Client: The target is a DUF2285 domain-containing protein from Sphingomonadales.

Target sequence: MNGGPPAADWQVAREYSALMLCDRRAFAWEWLRRTGRYRRLWAARDRLPVDAPISVGLLAWIDPAIPAPEARPIWSPDVDPKVLQTRAASRAPRPGDCFDVLALADYVSIAVDQGNREHWLISDGRWLIRLMHHDGTLLGRSTLLVHEIEGLDSAAPKIAALQQFLALTARGEMPAPLRPRESRAARWILELRTADALAAGASQKRIAEVLFGESVTARRWRVESASYRSRVQRLVKAAQQYLTDPFSGPWFR

Starting nanobody sequence: EVQLVESGGGLVQPGGSLRLSCAASGFTFSDYWMSWVRQAPGKGLEWIGRIEDDGDLNYNPSLKSLVTISRDNSKNTLYLQMNSLRAEDTATYYCAKYNLKYFKPVPLSRAIYWGQGTTVTVSS

In silico complex, binder last:
Amino acid sequence: MNGGPPAADWQVAREYSALMLCDRRAFAWEWLRRTGRYRRLWAARDRLPVDAPISVGLLAWIDPAIPAPEARPIWSPDVDPKVLQTRAASRAPRPGDCFDVLALADYVSIAVDQGNREHWLISDGRWLIRLMHHDGTLLGRSTLLVHEIEGLDSAAPKIAALQQFLALTARGEMPAPLRPRESRAARWILELRTADALAAGASQKRIAEVLFGESVTARRWRVESASYRSRVQRLVKAAQQYLTDPFSGPWFR
Amino acid sequence: EVQLVESGGGLVQPGGSLRLSCAASGFTFSDYWMSWVRQAPGKGLEWIGRIEDDGDLNYNPSLKSLVTISRDNSKNTLYLQMNSLRAEDTATYYCAKYNLKYFKPVPLSRAIYWGQGTTVTVSS
């Protein structure tokens, strides 16, 4: 008992290929939007408290029919360790040291929580920078930002995000070395395709044939079927895990 | 067509007070957050504070003791009371309408609308 499958055809690899270039957090959305729980909450959203998206890690509802990279999720700081925490400095800024939001306008979406905090998403759908601005607004101002970074293990993801942010503001675009490159994205796509195949009623044998069969003859299948069977079983296990808990994957690490 | 018209600016002596007004039209005033922002000559924009649709107030911490924001929804008017004015308060003061709501993303191009501003000069 759940909503219909995502629009993508699991048999067509090209329909998933945009994910190869996405930040890993896009996979959190791809799993979340596939869950029955999210689809039920989305359907009931007009009857829910305004902060209800926080229960699924989001600051705002997104239509589950919209895939990454078209979808632009704004993840809660409670789940996304890369959200940069900012305040405005009270002192006079030096030239060139202020954040000017207009330079990045085409990339920006903004949401506000019930505290005195603005949540900025700066993204082209593939890369993203998240800010949570405390005690005021970045709208309509050129602001000298104070970046708050705590801890040792907690600091590392913020340092990486800050490096991307500084490069973006300096250049007006995300430089190629700092764009997402996920070595495991091909495997993660196979897991999504497997989830979609199971939802479509495909057998594990059929899954193996479609995902691996372009390079496999009938003779090779007979000889190597235990290996392919084992690979599909691992894909099925991972897909079931992430459909049960989308945040159990490495998307926010 | 959103219109925001500020008034009440002018020349005032140090230590004086002013009350600025912003007449709003073209939208349901009581449904939206409003703010005041100022820009001193040669400086960047400085956010003063925000008043939400329910009356909740959020001020720039560095200005909190110097200003009071209020709204009168029956008159579609936003107010800024400033006391003990100093030369450093010389600026153009802008009224702004936020098109933001809790937990609803808005593209930057539609997030804020500005008035034309009113100039305050604090000079002896």

Consultant: Every structure and outcome here is a computational prediction, and none comes from an assay.

Client: Numbering sequentially along each chain, what comes of changing the binder's tyrosine 102 to asparagine and alanine 111 to glutamate?

Consultant: That design scores far below the start, which remains the incumbent. Both positions are in CDR3, the third binding loop, where Tyr102 lies against target Val112, Asp113 and Gln114, and Ala111 against target Leu139. The variant has no reliable placement. Losing a ring or putting a charge beside leucine could be responsible.

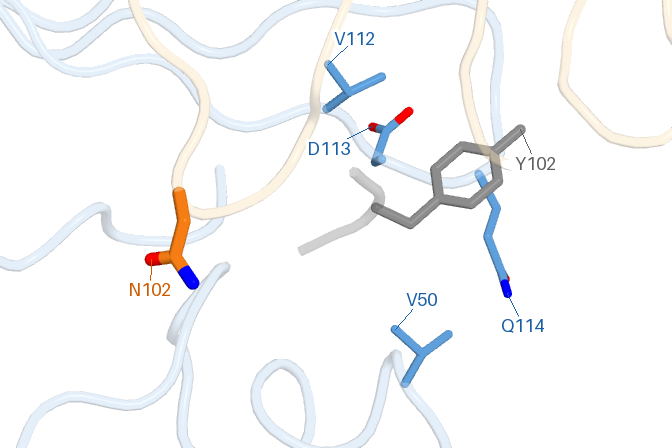
Tyrosine 102 to asparagine is overlaid on the starting pose, old side chain gray and new orange, with target Val50, Val112, Asp113 and Gln114 blue. In every panel, a dashed line is a polar contact in that particular model; the text counts only contacts that most of the models share.

Client: What about proline 105 to glycine with valine 106 to threonine?

Consultant: Computed binding goes down sharply. In the incumbent's CDR3, Pro105 touches target Ala60, and Val106 shares a backbone hydrogen bond with target Ile110. Glycine may loosen this stretch, but the new arrangement is uncertain and threonine's share cannot be separated.

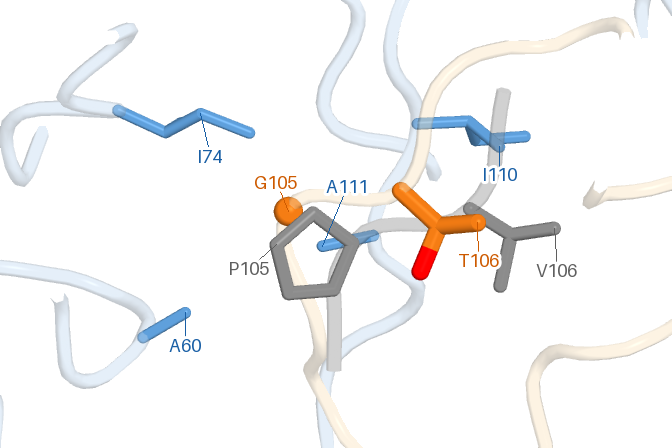
Proline 105 to glycine and valine 106 to threonine appear with target Ala60, Ile74, Ile110 and Ala111.

Client: And phenylalanine 103 to methionine?

Consultant: It is a poorer predicted binder. Phe103 of CDR3 nestles among target Val50, Asp51, Ile54, Leu59, Asp113 and Gln114, and pairs its backbone with target Val112. The methionine design cannot be placed with confidence. A flexible chain probably fills this pocket less well than a flat ring.

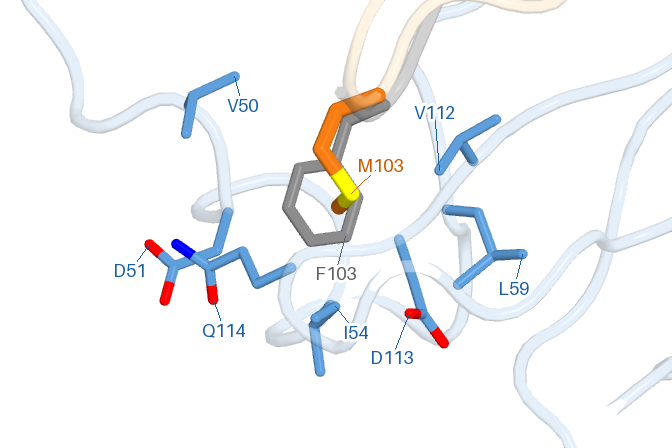
Phenylalanine 103 to methionine is shown among target Val50, Ile54 and Leu59.

Client: How does leucine 100 to proline fare?

Consultant: It comes out far behind in the prediction. Leu100, in CDR3, meets a hydrophobic patch of target Ile110, Val112 and Leu139. No dependable complex emerges with proline, which plausibly shortens that reach and distorts the loop.

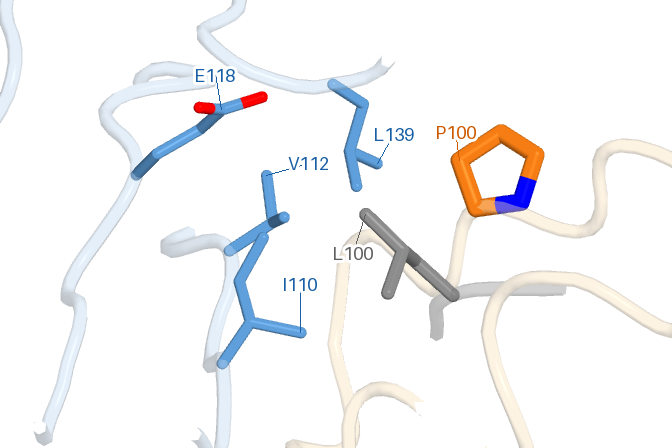
Leucine 100 to proline is drawn beside target Ile110, Val112 and Leu139.

Client: What does phenylalanine 103 to arginine do?

Consultant: The predicted effect is strongly negative. The ring against target Val50, Ile54 and Leu59 is gone, and arginine's contacts are unresolved. Burying a charge among those hydrocarbons would be costly, which may explain a larger drop than with methionine.

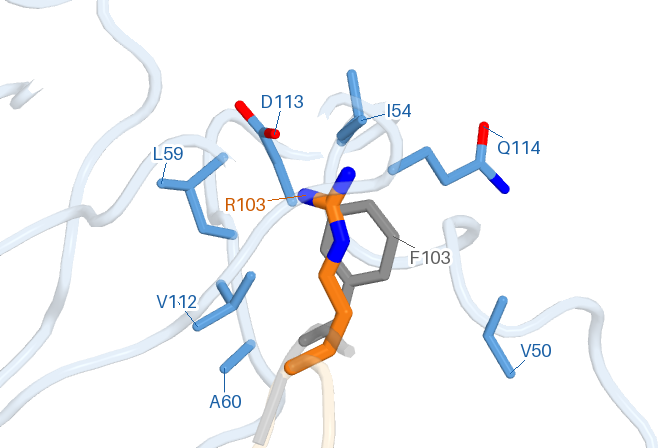
Phenylalanine 103 to arginine appears with target Val50, Ile54, Leu59 and Ala60.

Client: Suppose we change asparagine 58 to leucine and tyrosine 102 to lysine?

Consultant: This design scores above the start and becomes the incumbent, carrying both replacements forward. In CDR2, Asn58 touches target Asn116, whereas Leu58 rests against target Gly136. Lys102 only grazes the surface that tyrosine covers, and binder Trp33 gains contact with target Asn116. Leucine may suit the exposed backbone at glycine, though either replacement could supply the gain.

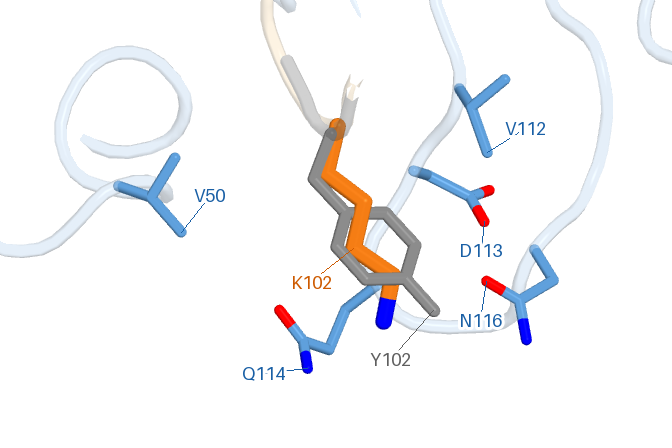
Tyrosine 102 to lysine is shown near target Val112, Asp113, Gln114 and Asn116.

Client: From there, what of lysine 102 to serine with proline 107 to serine?

Consultant: It is a much poorer predicted binder, with no trustworthy bound arrangement. Lys102 makes only light contacts, and Pro107, also in CDR3, just brushes target Val108 and Ser109. Those contacts do not explain so large a drop; perhaps the loop loses some rigidity.

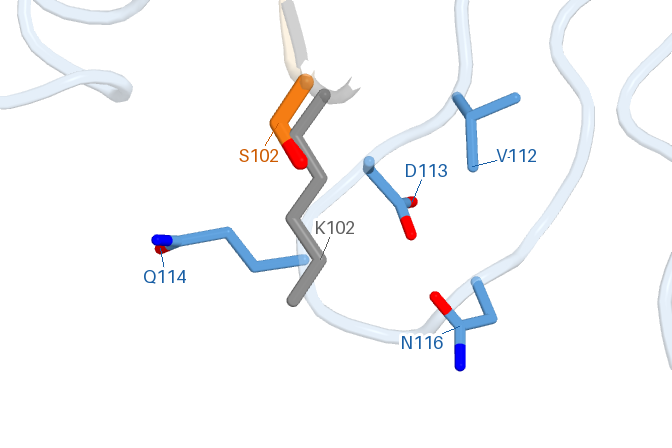
Lysine 102 to serine is drawn with target Val112, Asp113, Gln114 and Asn116.

Client: And tryptophan 33 to serine with proline 107 to arginine?

Consultant: Computed binding goes down. Trp33 in CDR1 covers target Val112 and Asn116, while serine holds no lasting contact. Arg107 hydrogen-bonds to the backbone of target Asp106. Among other shifts, binder Arg50 gains a hydrogen bond to target Thr137, and binder Glu52 loses one to target Asn116. The new bonds apparently fail to offset the losses.

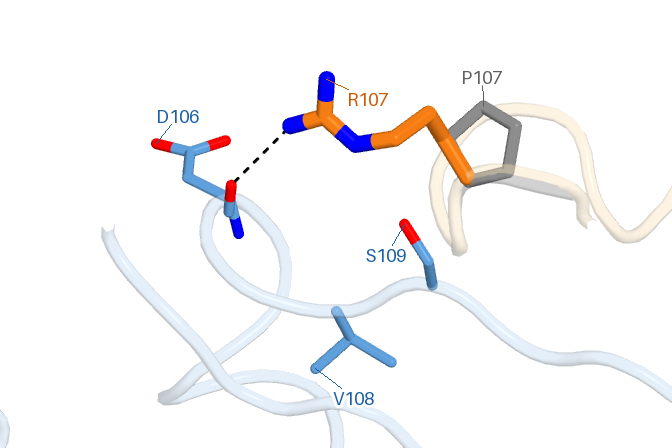
Proline 107 to arginine appears beside target Asp106, Val108 and Ser109.

Client: What happens with glutamate 52 to leucine and lysine 102 to methionine?

Consultant: The design scores far below the incumbent. Leucine at this CDR2 position cannot keep glutamate's hydrogen bond to target Asn116 and scarcely reaches it. Met102 lies more closely against target Val112, Asp113 and Gln114, while binder Trp47 loses target Gly136. Trading two charged residues for greasy ones may suit this partly polar edge poorly.

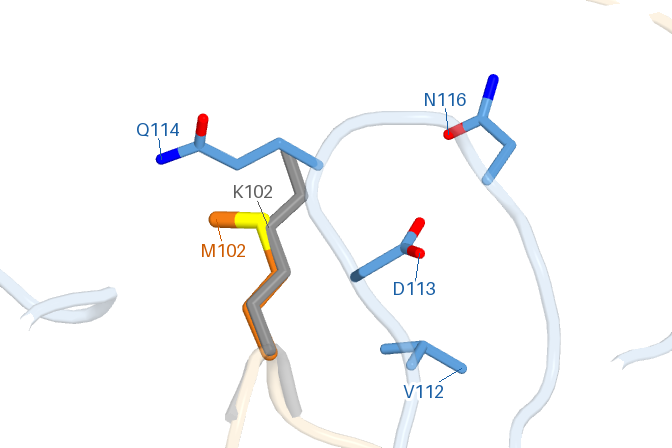
Lysine 102 to methionine is shown with target Val112, Asp113 and Gln114.

Client: How about proline 107 to aspartate alone?

Consultant: The predicted effect is negative. Both residues merely skim target Val108 and Ser109, so contacts offer no explanation. Proline may help by holding the loop's shape.

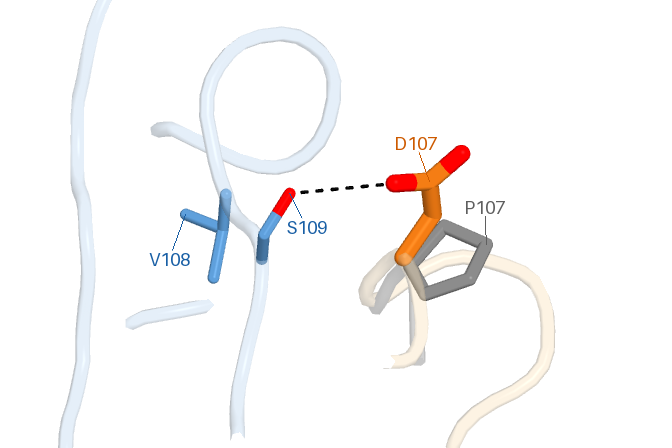
Proline 107 to aspartate is drawn next to target Val108 and Ser109.

Client: And valine 106 to tyrosine?

Consultant: It comes out behind in the prediction. The backbone hydrogen bond to target Ile110 survives, and binder Lys102 even gains contact with target Gln114. The cause is not evident, though compact, branched valine may better support an extended backbone.

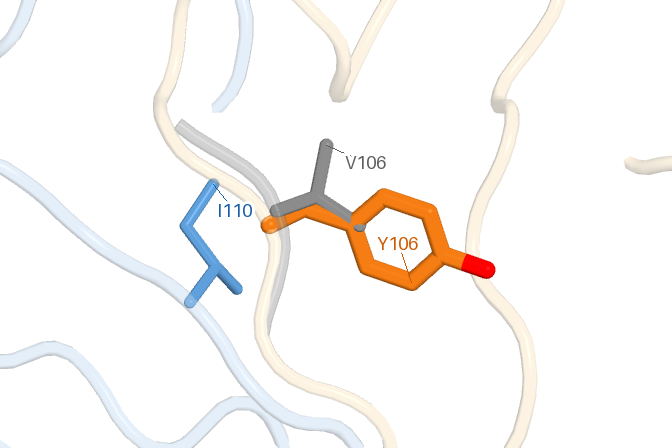
Valine 106 to tyrosine appears alongside target Ile110.

Client: What about lysine 102 to threonine with leucine 108 to serine?

Consultant: Computed binding goes down steeply, and the binder's position becomes uncertain. Leu108 in CDR3 sits among target Val101, Ala105, Val108 and Trp120, pairing its backbone with that same Val108. Small, polar serine would probably leave this hydrophobic hollow unfilled, although threonine may also contribute.

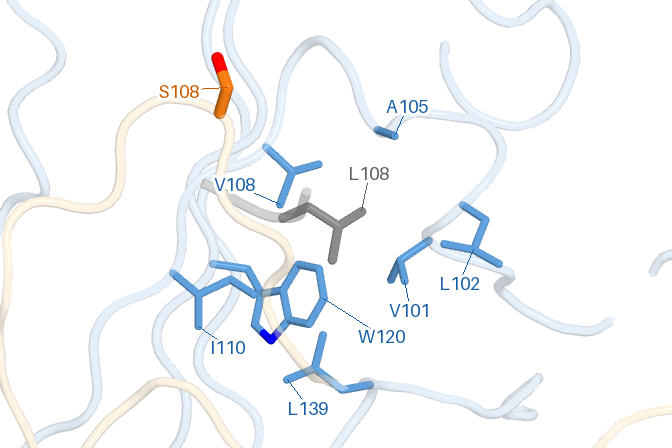
Leucine 108 to serine is overlaid on the incumbent's pose among target Val101, Ala105, Val108 and Trp120.

Client: How do tryptophan 33 to phenylalanine and glutamate 52 to aspartate fare together?

Consultant: They make a poorer predicted binder. Phe33 gives up tryptophan's contacts with target Val112 and Asn116, Asp52 loses the hydrogen bond to that asparagine, and binder Leu58 leaves target Gly136. Each replacement keeps its chemical class but seems too short to reach.

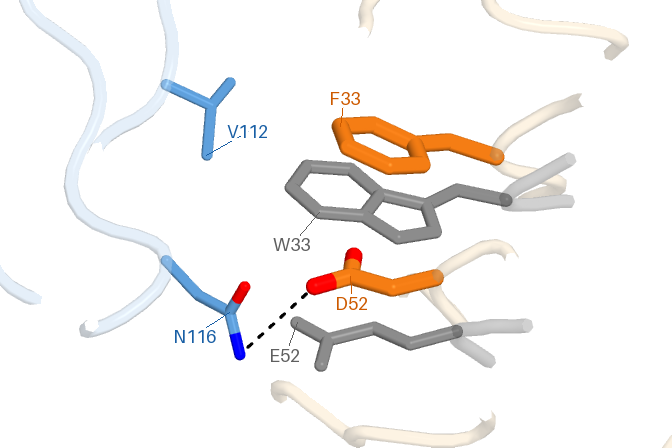
Tryptophan 33 to phenylalanine and glutamate 52 to aspartate are shown with target Val112 and Asn116.

Client: And tyrosine 98 to leucine with phenylalanine 103 to tyrosine?

Consultant: Computed binding goes up, and both CDR3 replacements pass into the incumbent. Tyr103 keeps phenylalanine's contacts and adds a hydrogen bond to the backbone of target Gln114. Leu98 gives up tyrosine's contacts with target Thr137 and Leu139, and binder Arg50 takes over from Glu52 in bonding to target Asn116. The added hydroxyl at 103 is a plausible source of the gain, but no design isolates it.

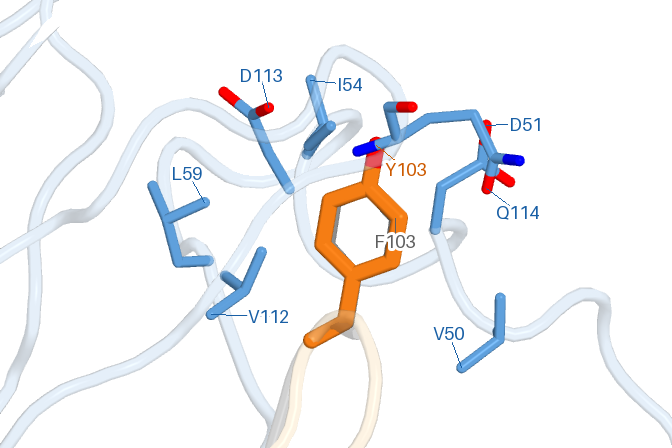
Phenylalanine 103 to tyrosine is drawn among target Val50, Ile54, Leu59 and Gln114.

Client: What does arginine 50 to lysine do?

Consultant: It scores below the incumbent. Arg50 in CDR2 hydrogen-bonds to target Asn116 and forms a salt bridge with target Glu118. Lysine makes neither link, although binder Trp33 and Glu52 regain their contacts with target Asn116. Charge alone seems insufficient without arginine's reach and broad bonding tip.

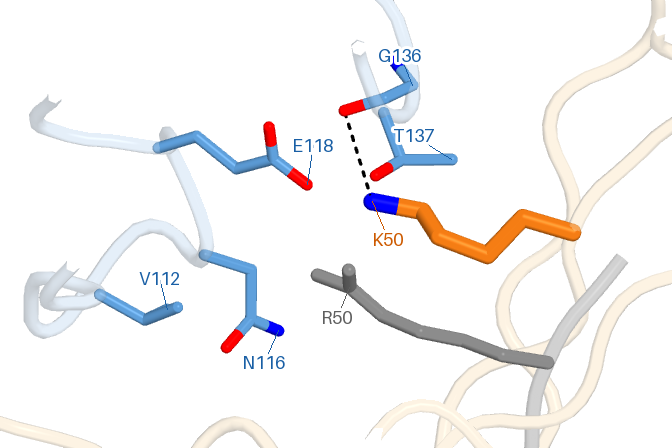
Arginine 50 to lysine appears near target Asn116, Glu118 and Gly136.

Client: What of proline 105 to glutamine?

Consultant: It comes out ahead in the prediction and becomes the incumbent. Pro105 rests against target Ala60, Ile74 and Ala111. Glutamine keeps the Ile74 contact and hydrogen-bonds to target Ser109 and the backbone of target Arg72. Its amide likely satisfies polar groups that proline cannot, outweighing binder Leu100's lost contact with target Ile110.

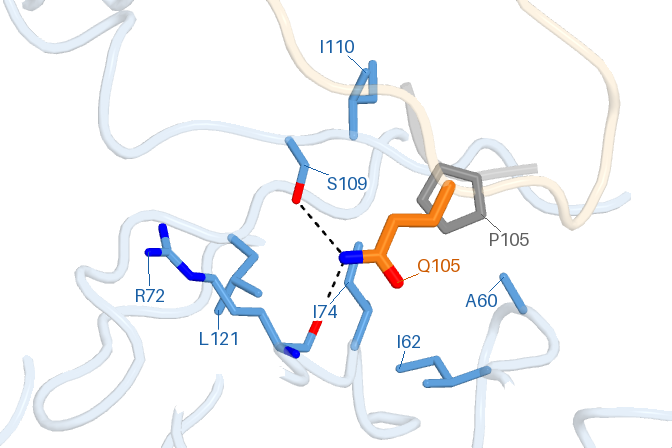
Proline 105 to glutamine is shown with target Ala60, Arg72, Ile74 and Ser109.

Client: And tyrosine 103 to alanine?

Consultant: The predicted effect is large and negative. Alanine keeps the backbone pairing with target Val112 but otherwise touches only target Val50. The hydrogen bonds from binder Tyr103 and Lys102 to the backbone of target Gln114 disappear. Backbone pairing apparently cannot make up for a vacated pocket.

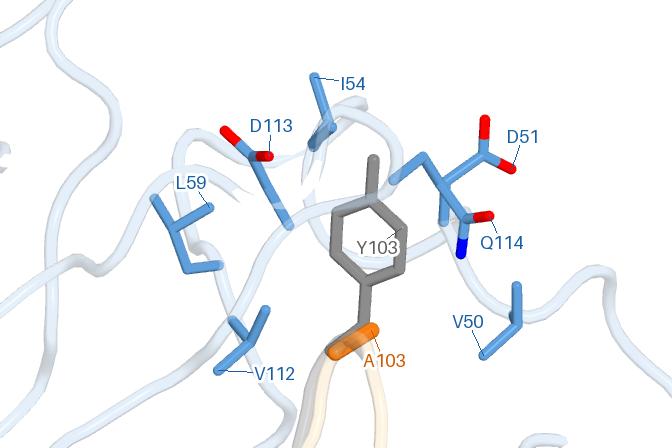
Tyrosine 103 to alanine is drawn among target Val50, Ile54, Leu59 and Gln114.

Client: Which design ranks highest overall?

Consultant: The one carrying Leu58, Leu98, Lys102, Tyr103 and Gln105, a far better predicted binder than the start, with a confidently modelled interface.

Its sequence: EVQLVESGGGLVQPGGSLRLSCAASGFTFSDYWMSWVRQAPGKGLEWIGRIEDDGDLLYNPSLKSLVTISRDNSKNTLYLQMNSLRAEDTATYYCAKLNLKKYKQVPLSRAIYWGQGTTVTVSS

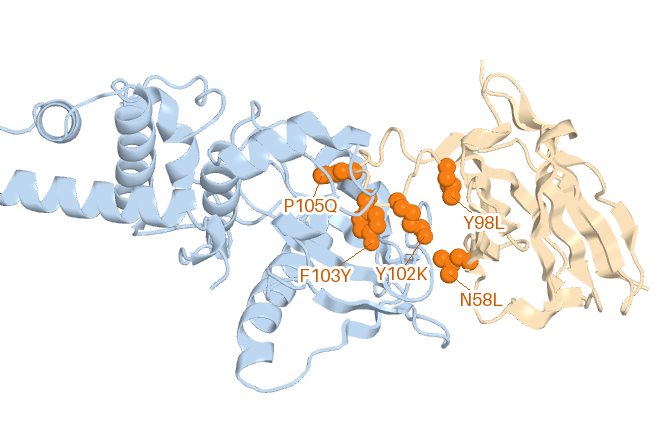
The whole complex shows the target pale blue, the binder pale orange and the side chains differing from the start as orange spheres.

Client: So what does this target want from a binder?

Consultant: The predictions favor a CDR3 whose positions 103, 106 and 108 pair their backbones with the target strand at Val112, Ile110 and Val108. Along it, they prefer an aromatic ring at 103, glutamine's amide at 105, valine at 106, proline at 107 and, probably, hydrophobic leucine at 108.

Elsewhere on the binder, they favor Arg50 facing target Glu118, and leucine over proline at 100. Support for Trp33, Glu52, Leu58, Leu98, Lys102 and Ala111 comes only from paired replacements. They argue against a small, flexible or charged side chain at 103, and against assuming that a shorter residue of similar chemistry will keep a contact.